Changing a minibinder against a UvrD-like helicase domain

The starting design was a 64-residue minibinder with five strands, the fifth of which lay between two strands of its target and paired with both through backbone hydrogen bonds. That target was a UvrD-like helicase C-terminal domain-containing protein from Boreoeutheria.

Target sequence: MNYKFKTERFQHIIIDEAQNFRTEDGNWYEKAKGITRGMKNCPGILWIFLDYFQTSHLQESGLPDFSLQYPKEELTQVVRNADKIAEFLQQELQKIRDNPPCSIPQESLNILHEFKWSQGVSGTYEITYLTLEKMVSYITDKCDVFLSKGYSPQDIAVLFSTDREKKAYEHMFLREMRKRRRASHMNDESVCHSNMFDSIRRFSGLERSIVFGINPIATEQPISHNLLLCLASRAMKHLYILYLTTPEGQSSMVAC

Starting design: MDDDIIRESETKYKNEEGLLYRLRVKEERRKGRRPKATFEVITPSGEIITVEKDSTTTILILIF

This is the structural model for those sequences.
């Protein structure tokens, strides 16, 4: 680490997604504090951004208990989701509170206020069980309806559980969507439908009016509610959750 | 070009030495994107340090 402090005396460090760090590589928090405050009492600022509900692992993060930290700024979010989606979000949040992953400090669960819908828009929240081929036609049909209502592909997201699943399956959806656009003569061959496809975790920083979740099943059961919370938070008006089924069962798209 | 402003706030903090810092937070709605969050810390000497990010973070901790 570099200890050089000039006359400026500011050494700012920004840590984002701090909930995803792990203690197994050492005490990252104390190291970051040491860099910003050095032996010269540098007045640098250490910035720590975190969201306990977006954790990606089950190990200890190394986050200290911030319940007594001063200063601390909680970013209260106005719920922008339609009522049915907001109700689902609240249910998933409560499930996390009732059985939290060990990576979330218990006192941090008291920080979040209950989400409230302030605009009274009902929206859509639907769960459907389909084979993979029927998922492709289902999503394509729904997208055609929304586009005919004046939405654009940029209003729609199709989100997979993992980037591996996105890479494995997105071509089936793209092929069907492109096939229908050519048949309809919409003069939008330049419209890129691939911008609609991502994985839930890679879709960070984005929201869409319409979201389809493709078999959103976590590889590790205890973080399944965190995955669903991340998925549903992306949808402002319409949320469709599609679970893969076999002829006799459910959830067969990933190893289950 | 003004996007919808979701909120603006200013909060004052003192460090252990009694020096006054100010934190300004602004969230702006963007078409097809998550809101943009802008965080400005104004130091006692009047320097402004600005961080912009997508507004998905629940908690910001500042160590002065």
């Amino acid at each position: 680490m570099n200890y050089k402090f000039k006359t400026e005396r500011f050494q700012h460090i920004i840590i984002d997604e701090a909930q995803n760090f792990r203690t197994e590589d050492g005490n990252w928090y104390e190291k970051a504090k040491g860099i910003t405050r050095g032996m010269k009492n540098c007045p640098g600022i250490l910035w720590i951004f975190l969201d306990y509900f977006q954790t990606s692992h089950l190990q200890e993060s190394g986050l200290p208990d911030f319940s007594l930290q001063y200063p601390k700024e909680e970013l209260t979010q106005v719920v922008r989701n339609a009522d049915k989606i907001a109700e689902f979000l609240q249910q998933e949040l409560q499930k996390i509170r009732d059985n939290p992953p060990c990576s979330i400090p218990q006192e941090s669960l008291n920080i979040l206020h209950e989400f409230k819908w302030s605009q009274g828009v009902s929206g859509t929240y639907e769960i459907t069980y389909l084979t993979l081929e029927k998922m492709v036609s289902y999503i394509t049909d729904k997208c055609d309806v929304f586009l005919s209502k004046g939405y654009s592909p940029q209003d729609i997201a199709v989100l997979f559980s993992t980037d591996r699943e996105k890479k494995a399956y997105e071509h089936m959806f793209l092929r069907e969507m492109r096939k229908r656009r050519r048949a309809s003569h919409m003069n939008d061959e330049s419209v890129c439908h691939s911008n609609m496809f991502d994985s839930i975790r890679r879709f960070s920083g984005l929201e869409r009016s319409i979201v389809f979740g493709i078999n959103p099943i976590a590889t590790e059961q205890p973080i399944s509610h965190n995955l669903l919370l991340c998925l549903a938070s992306r949808a402002m008006k319409h949320l469709y959750i599609l679970y893969l089924t076999t002829p006799e069962g459910q959830s067969s798209m990933v190893a289950c | 070009m003004d996007d919808d402003i979701i909120r603006e706030s200013e909060t004052k903090y003192k460090n252990e030495e009694g020096l006054l810092y100010r934190l300004r937070v602004k969230e702006e709605r963007r078409k097809g994107r998550r809101p943009k969050a802008t965080f400005e810390v104004i130091t006692p000497s009047g320097e402004i340090i600005t961080v912009e990010k997508d507004s998905t973070t629940t908690i910001l901790i500042l160590i002065f």

The binder's Phe39, Val41, Ile49, Val51, Leu60 and Leu62 gathered around the target's Trp47, while its Lys53 formed a salt bridge with target Asp16. All structures here were computed, and each verdict on binding is a prediction from the modelled interface, not a measurement. A script chose the changes, applying them to the best binder so far, called the working design.

The first trial evaluated Tyr13Phe and Asp54Asn. This binder was predicted to bind about as strongly as the start, which stayed the working design. Without its hydroxyl, the first-strand residue 13 lost a hydrogen bond to target Glu73 but still rested on target Tyr70 and Pro71. The binder's Thr11 picked up a bond to Glu73, perhaps compensating. In its loop, Asn54 touched target Gly205 just as the aspartate had.

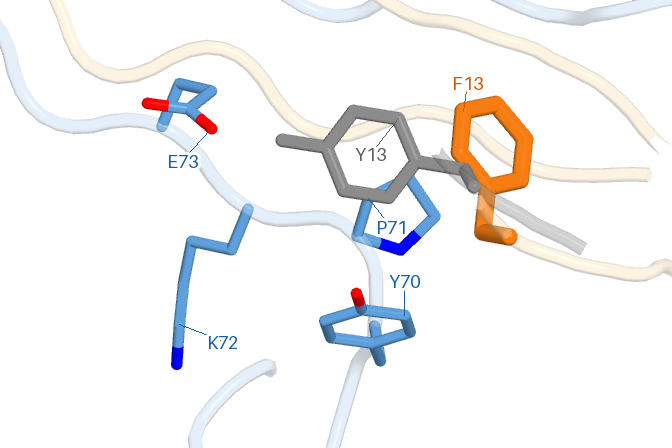
Tyr13Phe near target Tyr70, Pro71 and Glu73, with the old side chain gray, the new one orange and target residues blue. The close-ups each come from a single predicted structure, whose polar contacts are dashed; only those that persist from model to model count as bonds in the text.

For Thr56Phe with Phe64Leu, the computed result was tighter binding, and this became the working design. The loop residue Thr56 had only grazed target Asp51 and Gln77, whereas the larger phenylalanine reached Ser233 in a target helix. At the binder's tail, Leu64 kept the old contacts with target Arg37, Ile45 and Pro71. The ring's added reach is a plausible explanation, though neither change was tried alone.

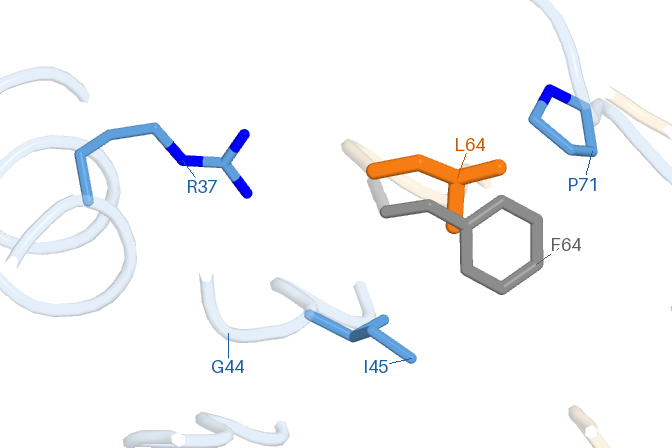
Phe64Leu beside target Arg37, Ile45 and Pro71.

Arg33Glu and Thr50Val probably made no difference to binding, and were dropped. The loop residue Arg33 had only brushed target Arg80 and Glu207, and the glutamate found no lasting partner. Position 50, on the fourth strand, had none before or after. Even a charge reversal can pass unnoticed where there is so little contact.

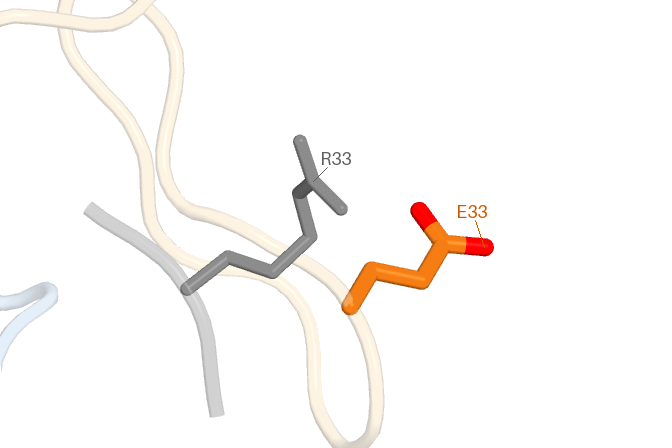
Arg33Glu with the old binder laid onto the new pose, and no target residue near enough to draw.

Thr57Met and Ile59Thr gave a binder expected to bind about as well as the working design, so it was set aside. In the loop before the fifth strand, Met57 gave up hydrogen bonds to target Asp51 and Gln77, but gained contact with Leu93 and backbone pairing with Leu75. Thr59 stayed paired with target Leu50 while exchanging Tyr52 and Lys72 for Glu74. Gains and losses may have cancelled.

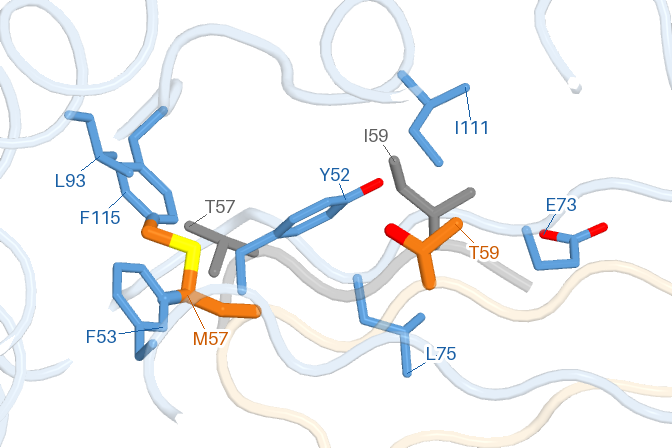
Ile59Thr and Thr57Met among target Tyr52, Phe53, Leu75, Leu93 and Phe115.

Modelling Leu23Ile with Glu47Val gave essentially unaltered binding, and neither was kept. On the second strand, residue 23 moved from target Glu73 to Pro71, trading one packing partner for another. The binder's Glu47, on the fourth strand, had scarcely met target Phe10 and His12, so the shorter valine had little to lose.

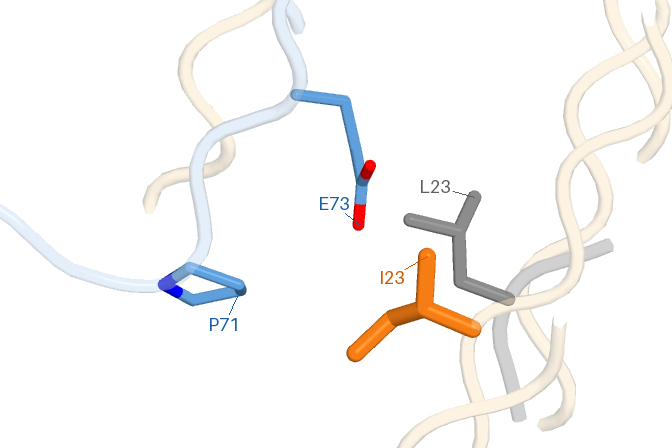
Leu23Ile beside target Pro71 and Glu73.

Arg7Lys and Glu17Tyr likely left binding where it was, and the working design stood. Lysine preserved the positive charge on the first strand and its salt bridge to target Glu73. Tyr17 settled against target Pro43, which the loop's glutamate had hardly reached, but this brought no evident benefit.

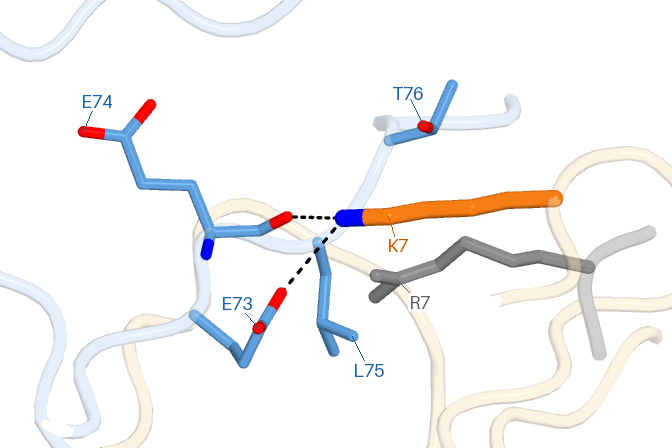
Arg7Lys near target Glu73, Glu74, Leu75 and Thr76.

With Ile6Asn and Glu47Lys, the binder was predicted to bind more weakly, and it was discarded. Ile6 had leaned on target Thr76 from the first strand, and the polar asparagine lost that contact. The salt bridge from binder Arg7 to target Glu73 also disappeared. Lys47 was as marginal near target Phe10 and His12 as the glutamate, so a loosened first strand seems the likelier cause.

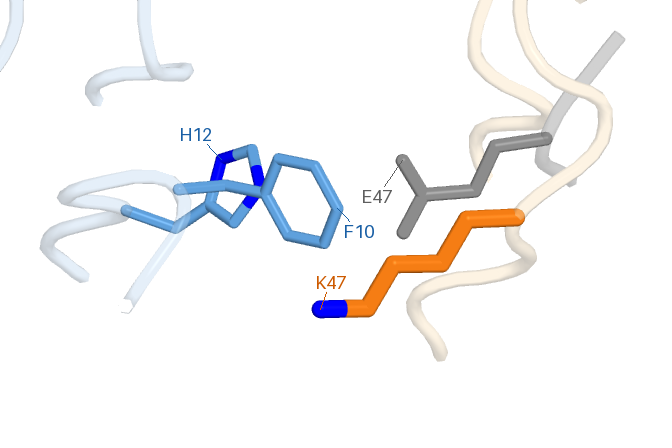
Glu47Lys near target Phe10 and His12.

The calculation for Arg33Met and Val41Glu showed about the same binding, and they were not carried forward. Met33 gained a hydrogen bond to target Arg80 through its backbone. On the third strand, Glu41 lay against target Ile45 and Trp47 as valine had. A charge beside such greasy residues is often costly, but glutamate's methylene groups may have supplied the packing.

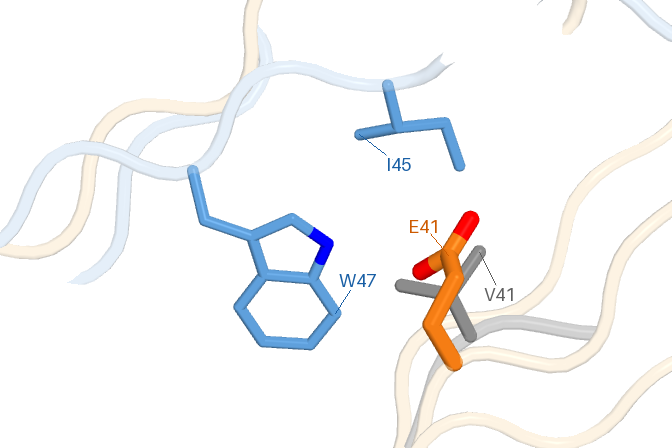
Val41Glu against target Ile45 and Trp47.

Tyr21Leu and Ile49His probably impaired binding, and were left behind. On the second strand, residue 21 slipped from target Ile45 to Pro43. On the fourth, His49 hydrogen-bonded to target His12 but lost isoleucine's contact with Trp47. The new polar bond apparently could not repay the lost hydrophobic packing, though either change might be responsible.

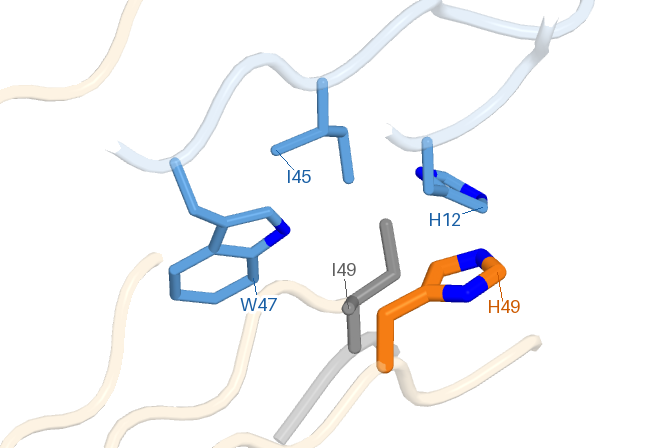
Ile49His near target His12, Ile45 and Trp47.

Glu17Lys and Asp54Pro, both in loops, produced a binder computed to match the working design, which remained in place. Lys17 reached the backbone of target Lys40, where glutamate had only skimmed Pro43. Proline, like aspartate, made just glancing contact with target Gly205. Both positions seemed peripheral enough to accept very different side chains.

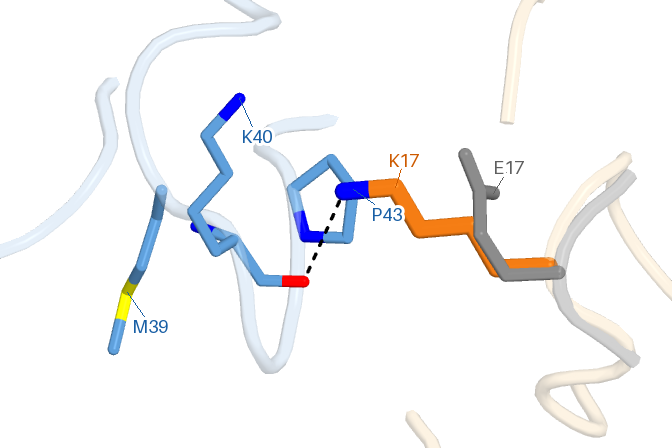
Glu17Lys near target Met39, Lys40 and Pro43.

For Arg7Lys with Leu62Phe, the prediction was weaker binding, so the pair was dropped. Lys7 kept the salt bridge to target Glu73 and added a bond to the backbone of Glu74. Phe62 retained leucine's fifth-strand contacts with target Trp47, Gln69 and Pro71, so the direct contacts do not explain the decline. However, binder Leu23 and Phe39 left target Glu73, and binder Ile63 lost a backbone bond to target Arg37. Since Arg7Lys had been tolerated earlier, the bulky ring may have nudged its neighbours out of place.

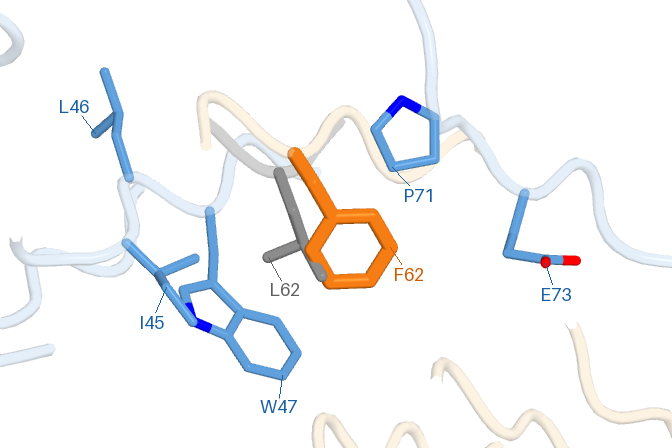
Leu62Phe among target Ile45, Trp47, Pro71 and Glu73.

Asp2Glu and Thr11Lys probably had no real effect on binding, and were not adopted. Residue 2, near the binder's tip, had no stable partner in either form. On the first strand, Lys11 made a salt bridge to target Glu73 where threonine had no steady contact. Binder Arg7 already paired with that charge, which may have left little to gain.

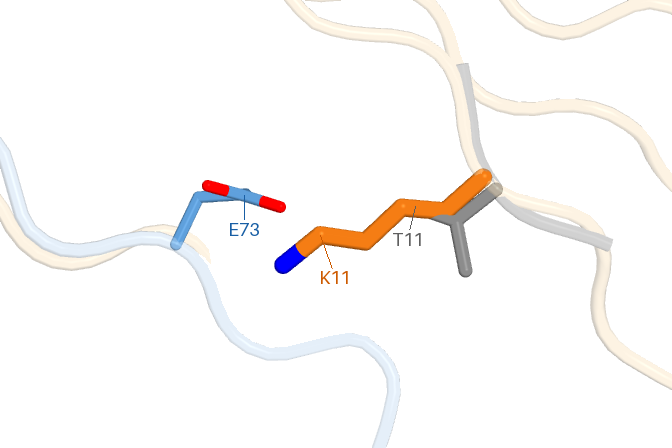
Thr11Lys beside target Glu73.

Pro35Leu and Ile59Thr gave a binder predicted to bind far more strongly, and it became the working design. On the third strand, proline had just brushed target Val78, while leucine packed against Gln77 and Val79. Nearby, binder Arg33 gained a bond to the backbone of target Val79. Thr59 again left target Tyr52 and Lys72 for Glu74, this time hydrogen-bonding to it. Ile59Thr had brought no gain alongside Thr57Met, which points toward Leu35, but the new hydrogen bond may have contributed too.

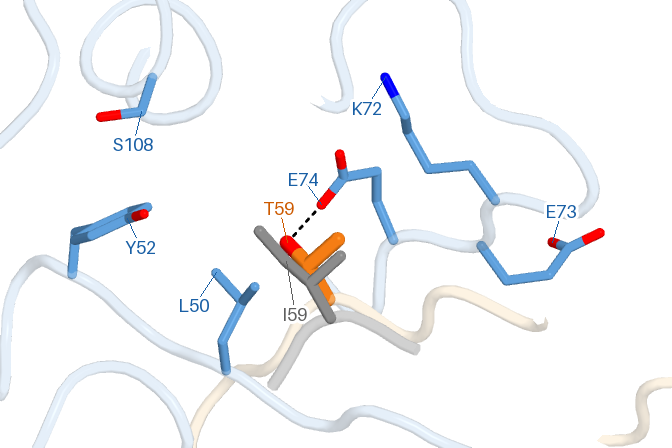
Ile59Thr among target Leu50, Tyr52, Lys72 and Glu74.

Tyr21His with Thr59Asn came out weaker in the calculation, and was not kept. The smaller His21 all but lost target Ile45. Asn59 kept its backbone pairing with target Leu50, but abandoned Glu74 and the packing on Leu50 for Phe115. Isoleucine and threonine both branch at the beta carbon, a shape that suits strands, and asparagine lacks it. Either change could explain the drop.

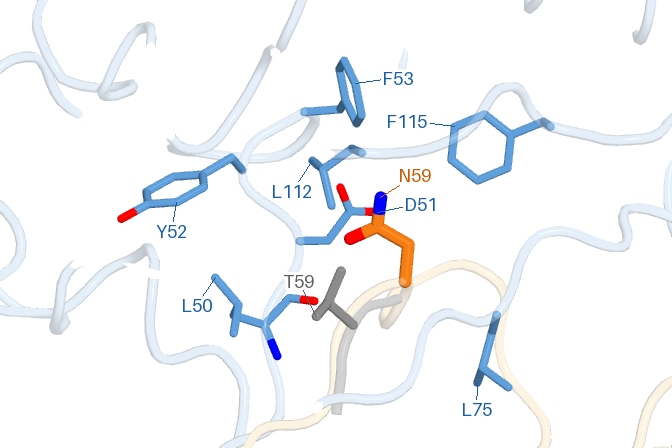
Thr59Asn near target Leu50, Tyr52 and Phe115.

Thr58Ile and Leu60Phe, both on the fifth strand, probably weakened binding and were discarded. Ile58 gained target Phe49 but had no hydroxyl to bond with the backbone of Leu50. Phe60 kept target Trp47 and Phe49 and also pressed on Glu73, while binder Leu23 and Phe39 lost Glu73 and binder Ala37 lost target Leu75. Crowding, the missing hydrogen bond or both may have been the cause.

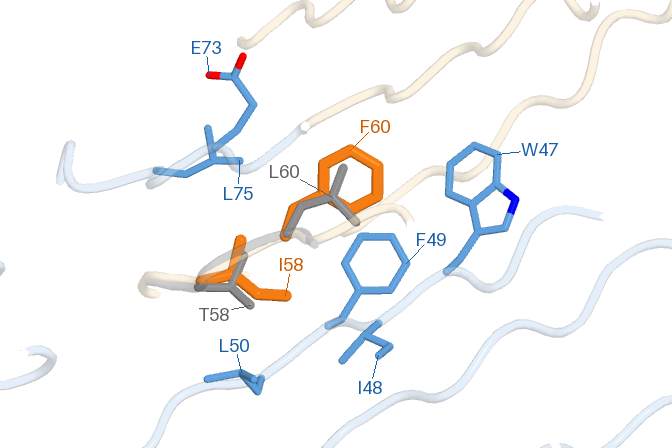
Leu60Phe and Thr58Ile among target Trp47, Phe49, Leu50, Glu73 and Leu75.

The binder carrying Arg7Leu and Leu62Val was expected to bind far more weakly, and the working design stood. The uncharged Leu7 lost both the salt bridge to target Glu73 and the bond to the backbone of Glu74. The shorter Val62 stayed paired with target Pro71 but no longer reached Trp47 or bonded to Gln69. With a charge pair and hydrophobic packing removed together, their shares of the loss could not be separated.

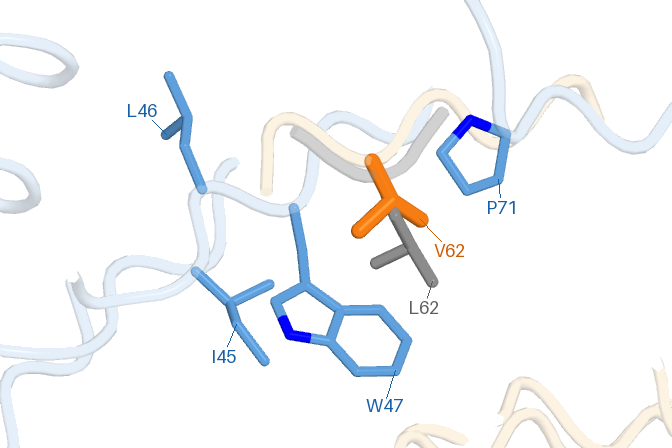
Leu62Val near target Ile45, Trp47 and Pro71.

The best design overall carried Pro35Leu, Thr56Phe, Ile59Thr and Phe64Leu. It was predicted to bind far better than the start, with a confidently modelled interface.

Final design: MDDDIIRESETKYKNEEGLLYRLRVKEERRKGRRLKATFEVITPSGEIITVEKDSFTTTLILIL

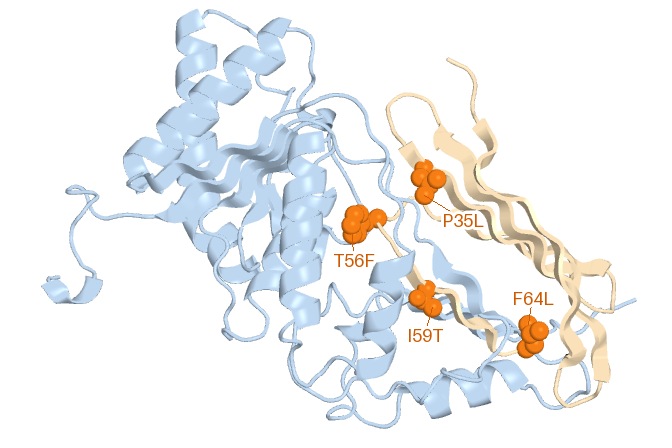
The whole final complex, with the target pale blue, the binder pale orange and side chains that differ from the start as orange spheres.

Against this target, the predictions favor a binder strand at positions 58 to 63 that pairs with target Leu46 to Leu50 on one side and Pro71 to Leu75 on the other. Around target Trp47 and Phe49, they favor hydrophobic side chains of the right size: Phe39, Ile49, Leu60 and Leu62. The best model also used threonine hydroxyls at 58 and 59, Tyr21 on target Ile45, Ile6 on target Gln77, and a positive residue at 7 for target Glu73. Its large nonpolar residues extended the interface, Leu35 to target Gln77 and Val79, and Phe56 to target Val78, Leu89, Trp117 and Ser233.

Binder positions 2, 17, 33, 50 and 54 appeared forgiving. The predictions argue against aromatic rings at 60 or 62, a shorter residue at 62, polar residues at 6 or 49, smaller ones at 21, asparagine at 59, and losing the charge at 7 or the hydroxyl at 58. Because every change came with a partner, these are inferences about individual positions.